Student: The target is the host cell division inhibitor Icd-like protein from Enterobacterales.

Target sequence: MQDHITHPQGRNNYTWRFLAINRHDKNAKPCRLSIEAATEREARRILAPHFILSLAARLPLPEVRNA

Starting nanobody sequence: EVQLVESGGGLVQPGGSLRLSCAASGFTSDIYVDSWVRQAPGKGLEWIGRILSGGDTDYNPSLKSLVTISRDNSKNTLYLQMNSLRAEDTATYYCARKAIIPEGDPYYDGRRSRYWGQGTTVTVSS

Computed backbone of the complex, before any changes:
């Protein structure tokens, strides 16, 4: 199955990289998370229930076709 | 082994309802985005909607009134409820999961985070 599914509302995605601290672990150390989303708001909507987030980067998606 | 398996497809009459299931197994992350996608014969892929691990849903606006996506965490199973089915809803239906795993986790694979099922076929016909 292809990874390139056309979303009716979302046309362009980026890779959003965060430094993240797990909200439910008192001893959590920062970790790195990456997620594909059209906007930072969308990326945070997925991750924020689980993590305290600091944006580290917005990267363009690599244009590599899967076989 | 990570796996997604769809089920519940079959023949249904116009105006009918059907619930599809997608059983997930082998995933180690609690953070993910689950989606339903369909492909009608001779057509491209059409996004139906998604459910986030936090519970929020988003739908293709053209299908929103006809479909409901839900999830039973105790069974690790994703559902697609479809109502008022029409011939144009005839398609193969796929589920997909994008799993998010922190860097440094033993199961982290920086190149692969999205998985697909094999699909289940729905035919809407008299």
């Amino acid at each position: 199955m292809q990874d390139h599914i056309t979303h009716p509302q979302g046309r362009n995605n980026y890779t959003w990289r965060f430094l993240a601290i797990n909200r439910h672990d008192k001893n959590a150390k920062p970790c790195r998370l990456s997620i594909e989303a059209a906007t930072e708001r969308e990326a945070r909507r997925i991750l924020a229930p689980h993590f305290i987030l600091s944006l580290a980067a917005r990267l363009p998606l690599p244009e590599v076709r899967n076989a | 082994e990570v796996q997604l398996v769809e089920s519940g497809g079959g023949l249904v009459q116009p105006g009918g309802s059907l619930r599809l299931s997608c059983a997930a197994s082998g995933f180690t992350s609690d953070i993910y985005v689950d989606s339903w996608v369909r492909q009608a014969p001779g057509k491209g892929l059409e996004w139906i909607g998604r459910i986030l691990s936090g519970g929020d849903t988003d739908y293709n606006p053209s299908l929103k009134s006809l479909v409901t996506i839900s999830r039973d965490n105790s069974k690790n199973t994703l559902y697609l409820q479809m109502n008022s089915l029409r011939a144009e809803d005839t398609a193969t239906y796929y589920c997909a999961r994008k799993a998010i795993i922190p860097e440094g986790d033993p199961y982290y694979d920086g190149r692969r985070s999205r998985y697909w099922g094999q699909g289940t076929t729905v035919t809407v016909s008299s």

Tutor: The structures and binding effects, however plausible, are computed rather than measured.

Student: The first step is D56→E in the binder's CDR2. What happens?

Tutor: The mutation is predicted to be neutral. Both acids form a salt bridge with target R45, so the extra length seems to add little, although a hydrogen bond appears between binder E103 and target S34. The starting design remains the parent sequence.

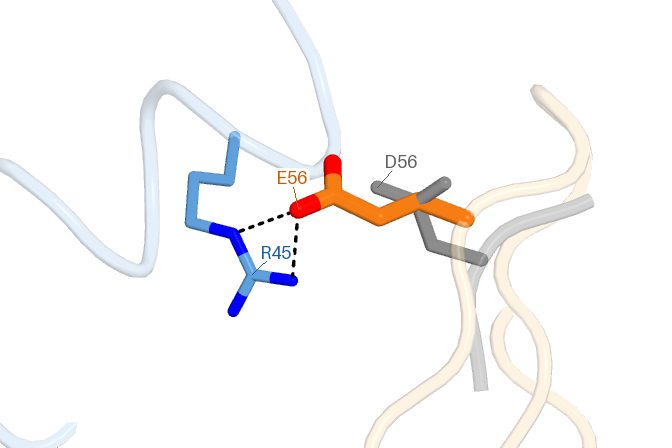
D56→E beside target R45, with the old side chain in gray, the new one in orange and the target in blue. Each close-up shows one of several predicted models, with close polar atoms joined by dashes; the text follows the consensus of the predictions, so the two can differ.

Student: What about I31→V in CDR1 with D109→I in CDR3?

Tutor: Predicted affinity rises sharply, and both mutations enter the parent sequence. V31 rests against target H50 and F51, as I31 does. Whereas D109 has no steady partner, I109 lies against target I35 and forms backbone hydrogen bonds with S34 and E36 in the same strand.

The pose shifts too: binder L45 and W47 gain backbone bonds to target T6, while binder K98, I100 and P102 lose contacts with target E36, I35 and L33, respectively. A nonpolar residue at 109 plausibly helps CDR3 pair with the strand, but neither mutation is tested alone.

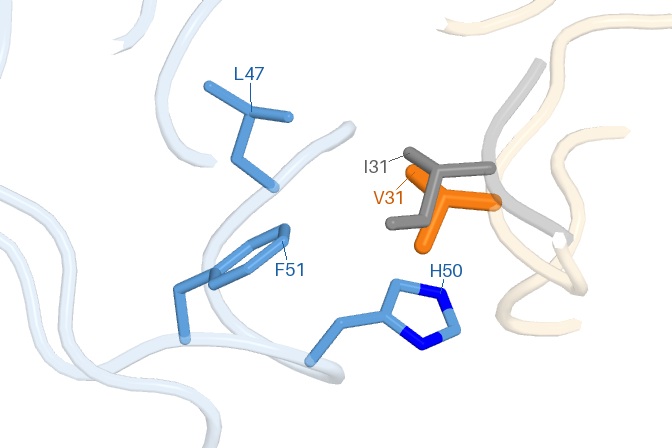
I31→V with target L47, H50 and F51.

Student: How do D30→N in CDR1 and Y108→H in CDR3 fare?

Tutor: They are predicted to be deleterious and are dropped. Binder residue 30 only grazes target H50 either way. Y108 lies against target E36 and hydrogen-bonds to it, whereas H108 finds no lasting contact. The pose moves, restoring some CDR3 packing but losing the bonds to target T6. Losing the tyrosine is the likelier cause.

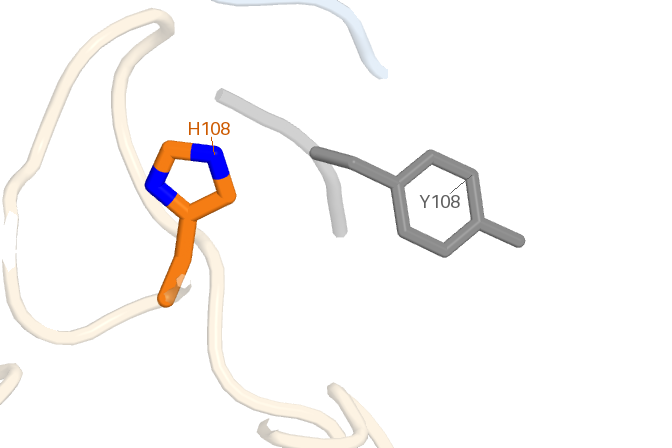
Y108→H, with the old binder laid onto the new pose.

Student: And I100→L with I109→L, both in CDR3?

Tutor: This step is predicted to be beneficial and gives the new parent sequence. I100 only brushes target L33 and F51, while L100 settles against both. L109 keeps the contacts with target S34, I35 and E36. Leucine branches farther from the backbone and may fit the nonpolar patch better at 100, though the mutations cannot be separated. The gain comes despite a lost salt bridge between binder R114 and target D3.

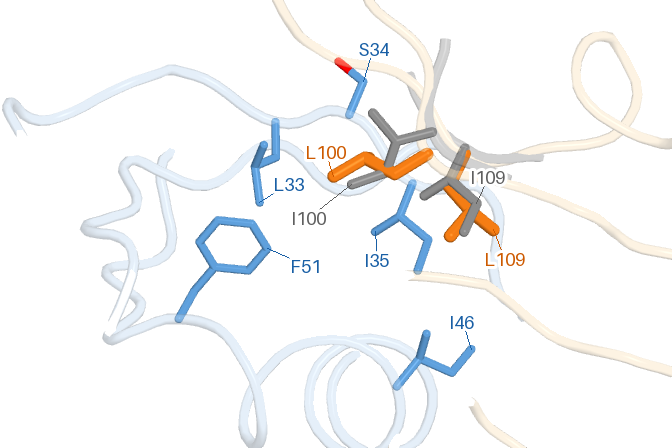
I100→L and I109→L with target L33, S34, I35, I46 and F51.

Student: What comes of L52→I in CDR2 with Y108→N?

Tutor: Predicted affinity falls steeply, so neither is kept. I52 still sits against target R45 and I46, although binder T57 loses its backbone hydrogen bond to R45. N108 gives up target E36 and hardly reaches S34. Binder R114 regains its bridge to target D3, which apparently does not compensate.

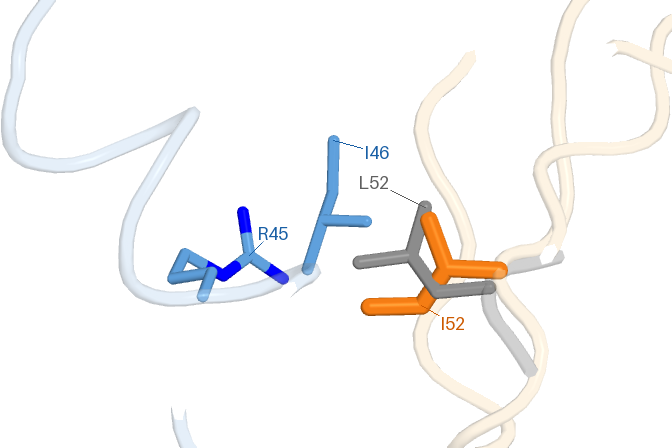
L52→I beside target R45 and I46.

Student: What does L109→E do alone?

Tutor: It is predicted to be strongly deleterious, and L109 stays. No reliable binding pose emerges, so there are no new contacts to compare. Leucine lies against target I35, and a carboxylate there would presumably have to shed water without a positive partner, close to the target's acidic E36.

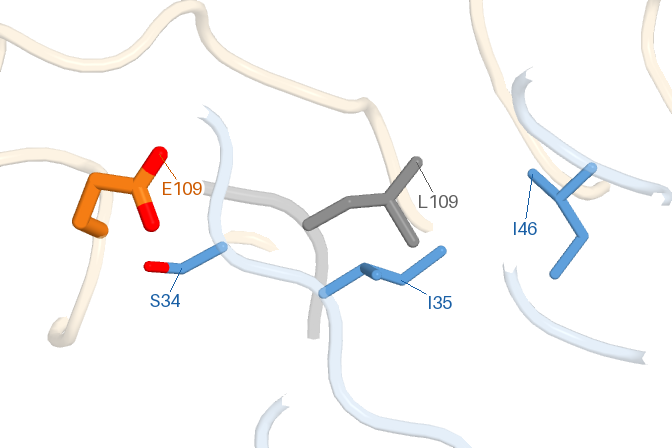
L109→E laid onto the earlier design's pose, with target S34, I35 and I46.

Student: What does D56→E do in the current parent sequence?

Tutor: Predicted affinity holds level, and D56 stays. Either acid bridges to target R45. Binder T57 loses its backbone bond to that arginine, at no evident net cost.

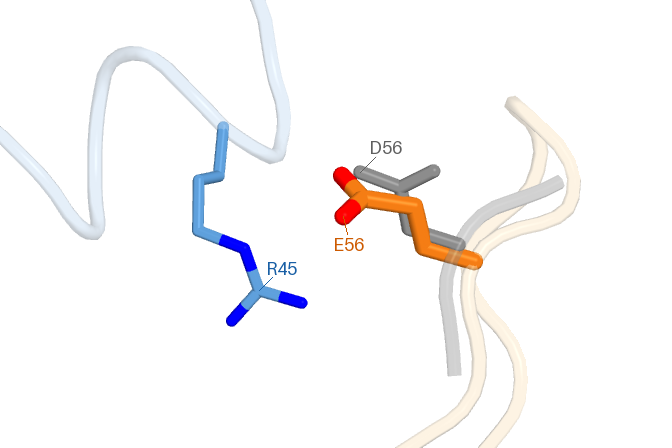
D56→E next to target R45.

Student: Suppose CDR2 takes L52→W and T57→Q.

Tutor: The pair is predicted to be deleterious and is set aside. W52 keeps leucine's contacts with target R45 and I46, but Q57 only skims R45, without threonine's backbone bond. Binder S53 also loses its hydrogen bond to target H50. The larger side chains may unsettle the loop against this helical surface, and either could be responsible.

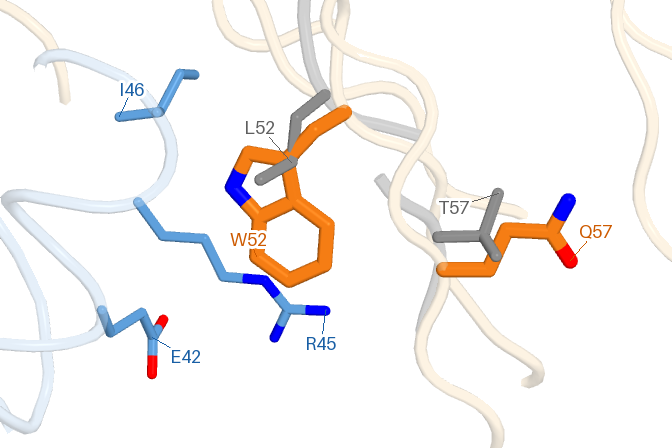
L52→W and T57→Q with target E42, R45 and I46.

Student: How about P106→E in CDR3?

Tutor: Predicted affinity rises, and E106 joins the parent sequence. The glutamate preserves proline's contact with target R32 and adds a salt bridge to target R17. An acid appears well suited to this positively charged spot.

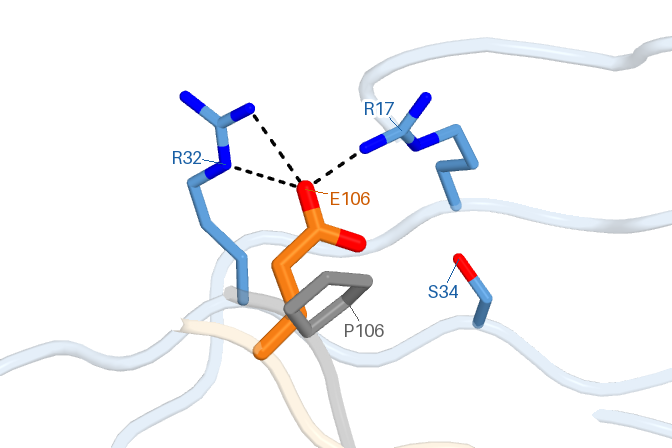
P106→E with target R17, R32 and S34.

Student: What is the effect of Y108→K?

Tutor: It lowers predicted affinity and is not kept. Lysine might be expected to pair with target E36, but it loses tyrosine's packing and hydrogen bond there and merely grazes target S34. A new salt bridge between binder D105 and target R32 seems too little to make up for that.

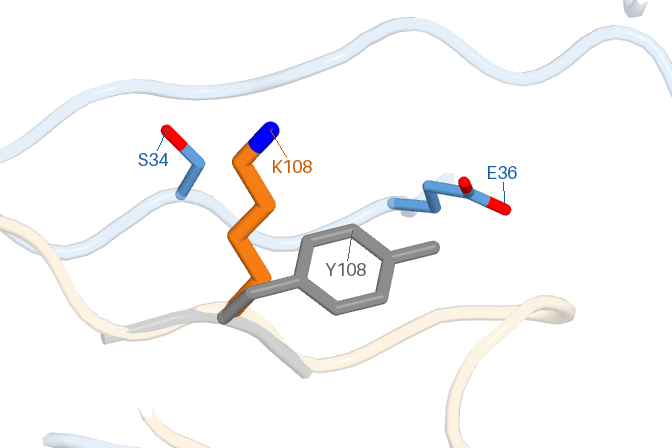
Y108→K beside target S34 and E36.

Student: And D56→G?

Tutor: The prediction is neutral, leaving the parent sequence unchanged. Glycine gives up the salt bridge and scarcely meets target R45. Binder D58 also pairs with that arginine, which may make the bridge from 56 dispensable.

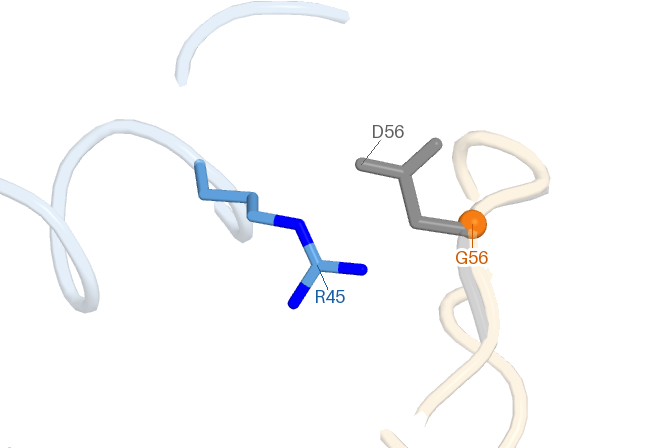
D56→G beside target R45.

Student: What about R114→L in CDR3?

Tutor: Predicted affinity is about the same, so R114 stays. Neither side chain holds a steady contact with the target in this background. Binder W47 loses touch with target H7, with no apparent penalty.

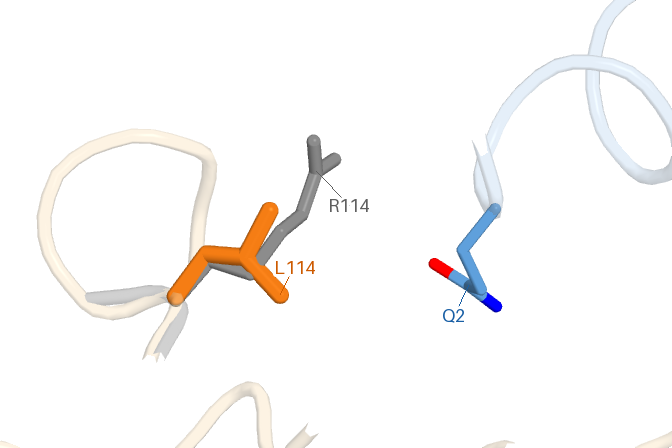
R114→L with target Q2.

Student: How does D56→Y compare?

Tutor: It is predicted to be neutral and is not adopted. Tyrosine leans against target R45 in place of the salt bridge, and binder D58 loses its bridge as well, while binder Y94 picks up target M1. Either the new packing compensates, or these charge pairs contribute little.

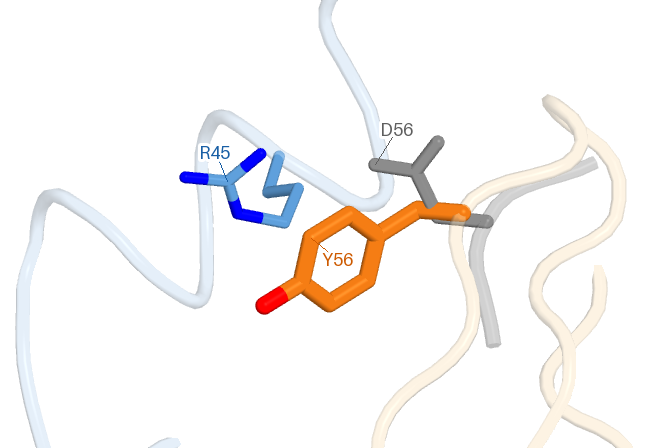
D56→Y beside target R45.

Student: What follows from V31→P together with Y108→R?

Tutor: Predicted affinity falls, and both are dropped. P31 keeps target H50 but trades F51 for I46 and L47. R108 loses target E36 and sits near target R17, where the like charges probably repel. Binder D30 and D105 gain contacts with target H50 and R32, respectively. The lost tyrosine is a likely contributor, but proline's share is unknown.

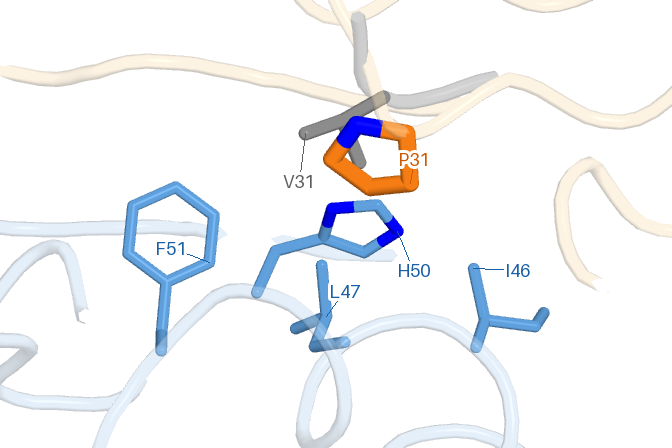
V31→P with target I46, L47, H50 and F51.

Student: And if the mutation is D56→S?

Tutor: Predicted affinity is essentially unchanged, and D56 remains. Serine makes only glancing contact with target R45 in place of the salt bridge, while binder D105 pairs with target R32. Position 56 seems to need neither a charge nor a particular size.

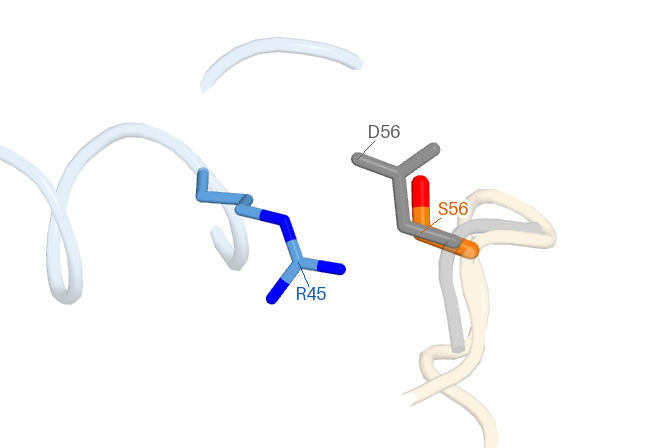
D56→S beside target R45.

Student: What happens with L100→I and E106→P?

Tutor: These reversions are predicted to be deleterious, so the parent sequence stands. I100 retains target F51 but loses L33, and P106 retains target R32 but lacks the bridge to R17. Binder D105 again pairs with target R32. The earlier gain from P106→E alone implicates position 106, leaving the contribution of 100 unresolved.

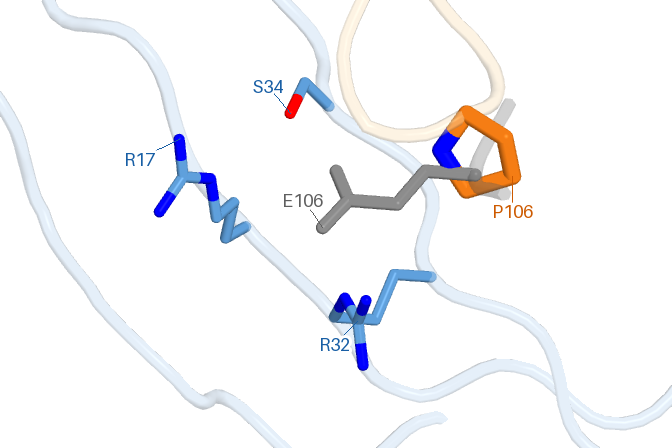
E106→P with target R17, R32 and S34.

Student: What does Y108→N do by itself?

Tutor: Predicted affinity drops, and Y108 is retained. The short amide loses the contacts with target E36 and only brushes S34, though binder D105 bridges to target R32. The fall is smaller than with L52→I alongside, hinting that isoleucine at 52 has its own cost, but the parent sequences differ at 106.

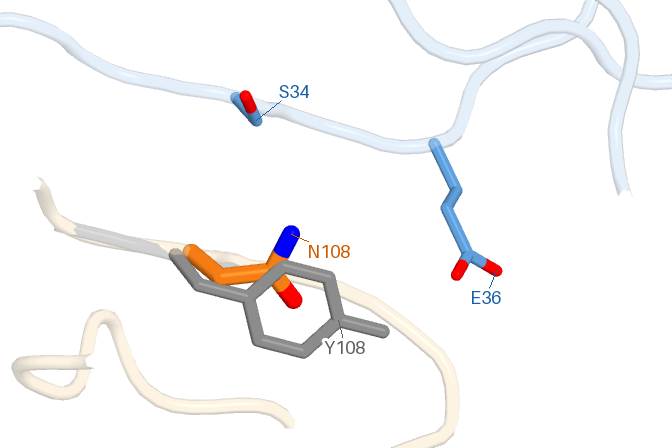
Y108→N beside target S34 and E36.

Student: How does L109→H fare?

Tutor: This step is predicted to be neutral, so L109 stays. Histidine keeps the backbone bonds to target S34 and E36 and still lies against I35, though binder W47 loses target H7. The position apparently accepts some polarity, provided the residue can pack and preserve the strand pairing.

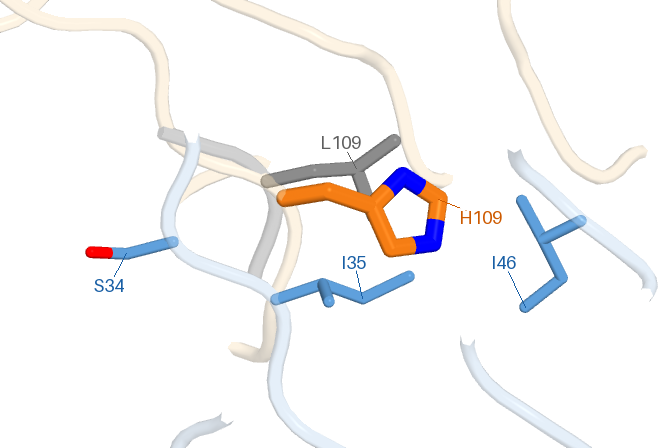
L109→H with target S34, I35 and I46.

Student: Which design comes out best overall?

Tutor: The one carrying I31→V, I100→L, P106→E and D109→L, with a predicted affinity far above that of the start and a confidently modelled interface.

Its sequence is: EVQLVESGGGLVQPGGSLRLSCAASGFTSDVYVDSWVRQAPGKGLEWIGRILSGGDTDYNPSLKSLVTISRDNSKNTLYLQMNSLRAEDTATYYCARKALIPEGDEYYLGRRSRYWGQGTTVTVSS

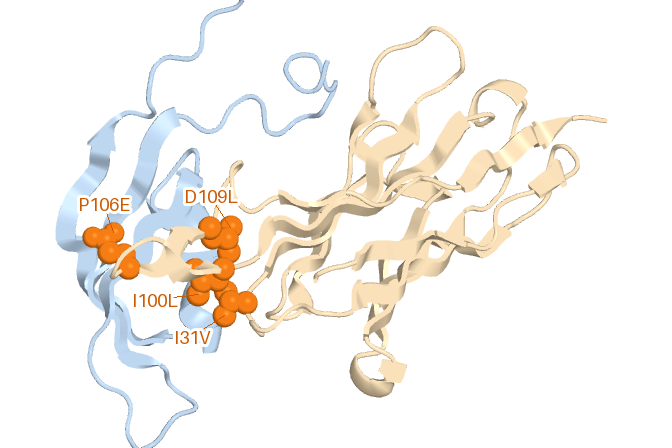
The final complex, with the target in pale blue, the binder in pale orange and side chains that differ from the start as orange spheres.

Student: So what does this target want from a binder?

Tutor: The predictions favor a CDR3 whose backbone, at Y107 and L109, pairs with the target strand from R32 to E36. At binder position 109 they favor an uncharged side chain that can cover target I35: leucine, isoleucine or histidine. They prefer tyrosine at 108, against target E36, and an acid at 106, facing target R17. Leucine at 100 fits target L33 and F51, though its effect is never isolated.

Around that core, binder V31, V33 and L52 make nonpolar contacts with the target's helical region, and binder S53 hydrogen-bonds to target H50. Framework L45, W47 and W116 meet the target's loop from I5 to P8. Binder position 56 tolerates every substitution tried, and 114 accepts leucine.

The predictions argue against an acid at 109 and against replacing Y108, even with a positive charge that looks complementary to target E36. More tentatively, they favor leaving binder L52 and T57 as they are.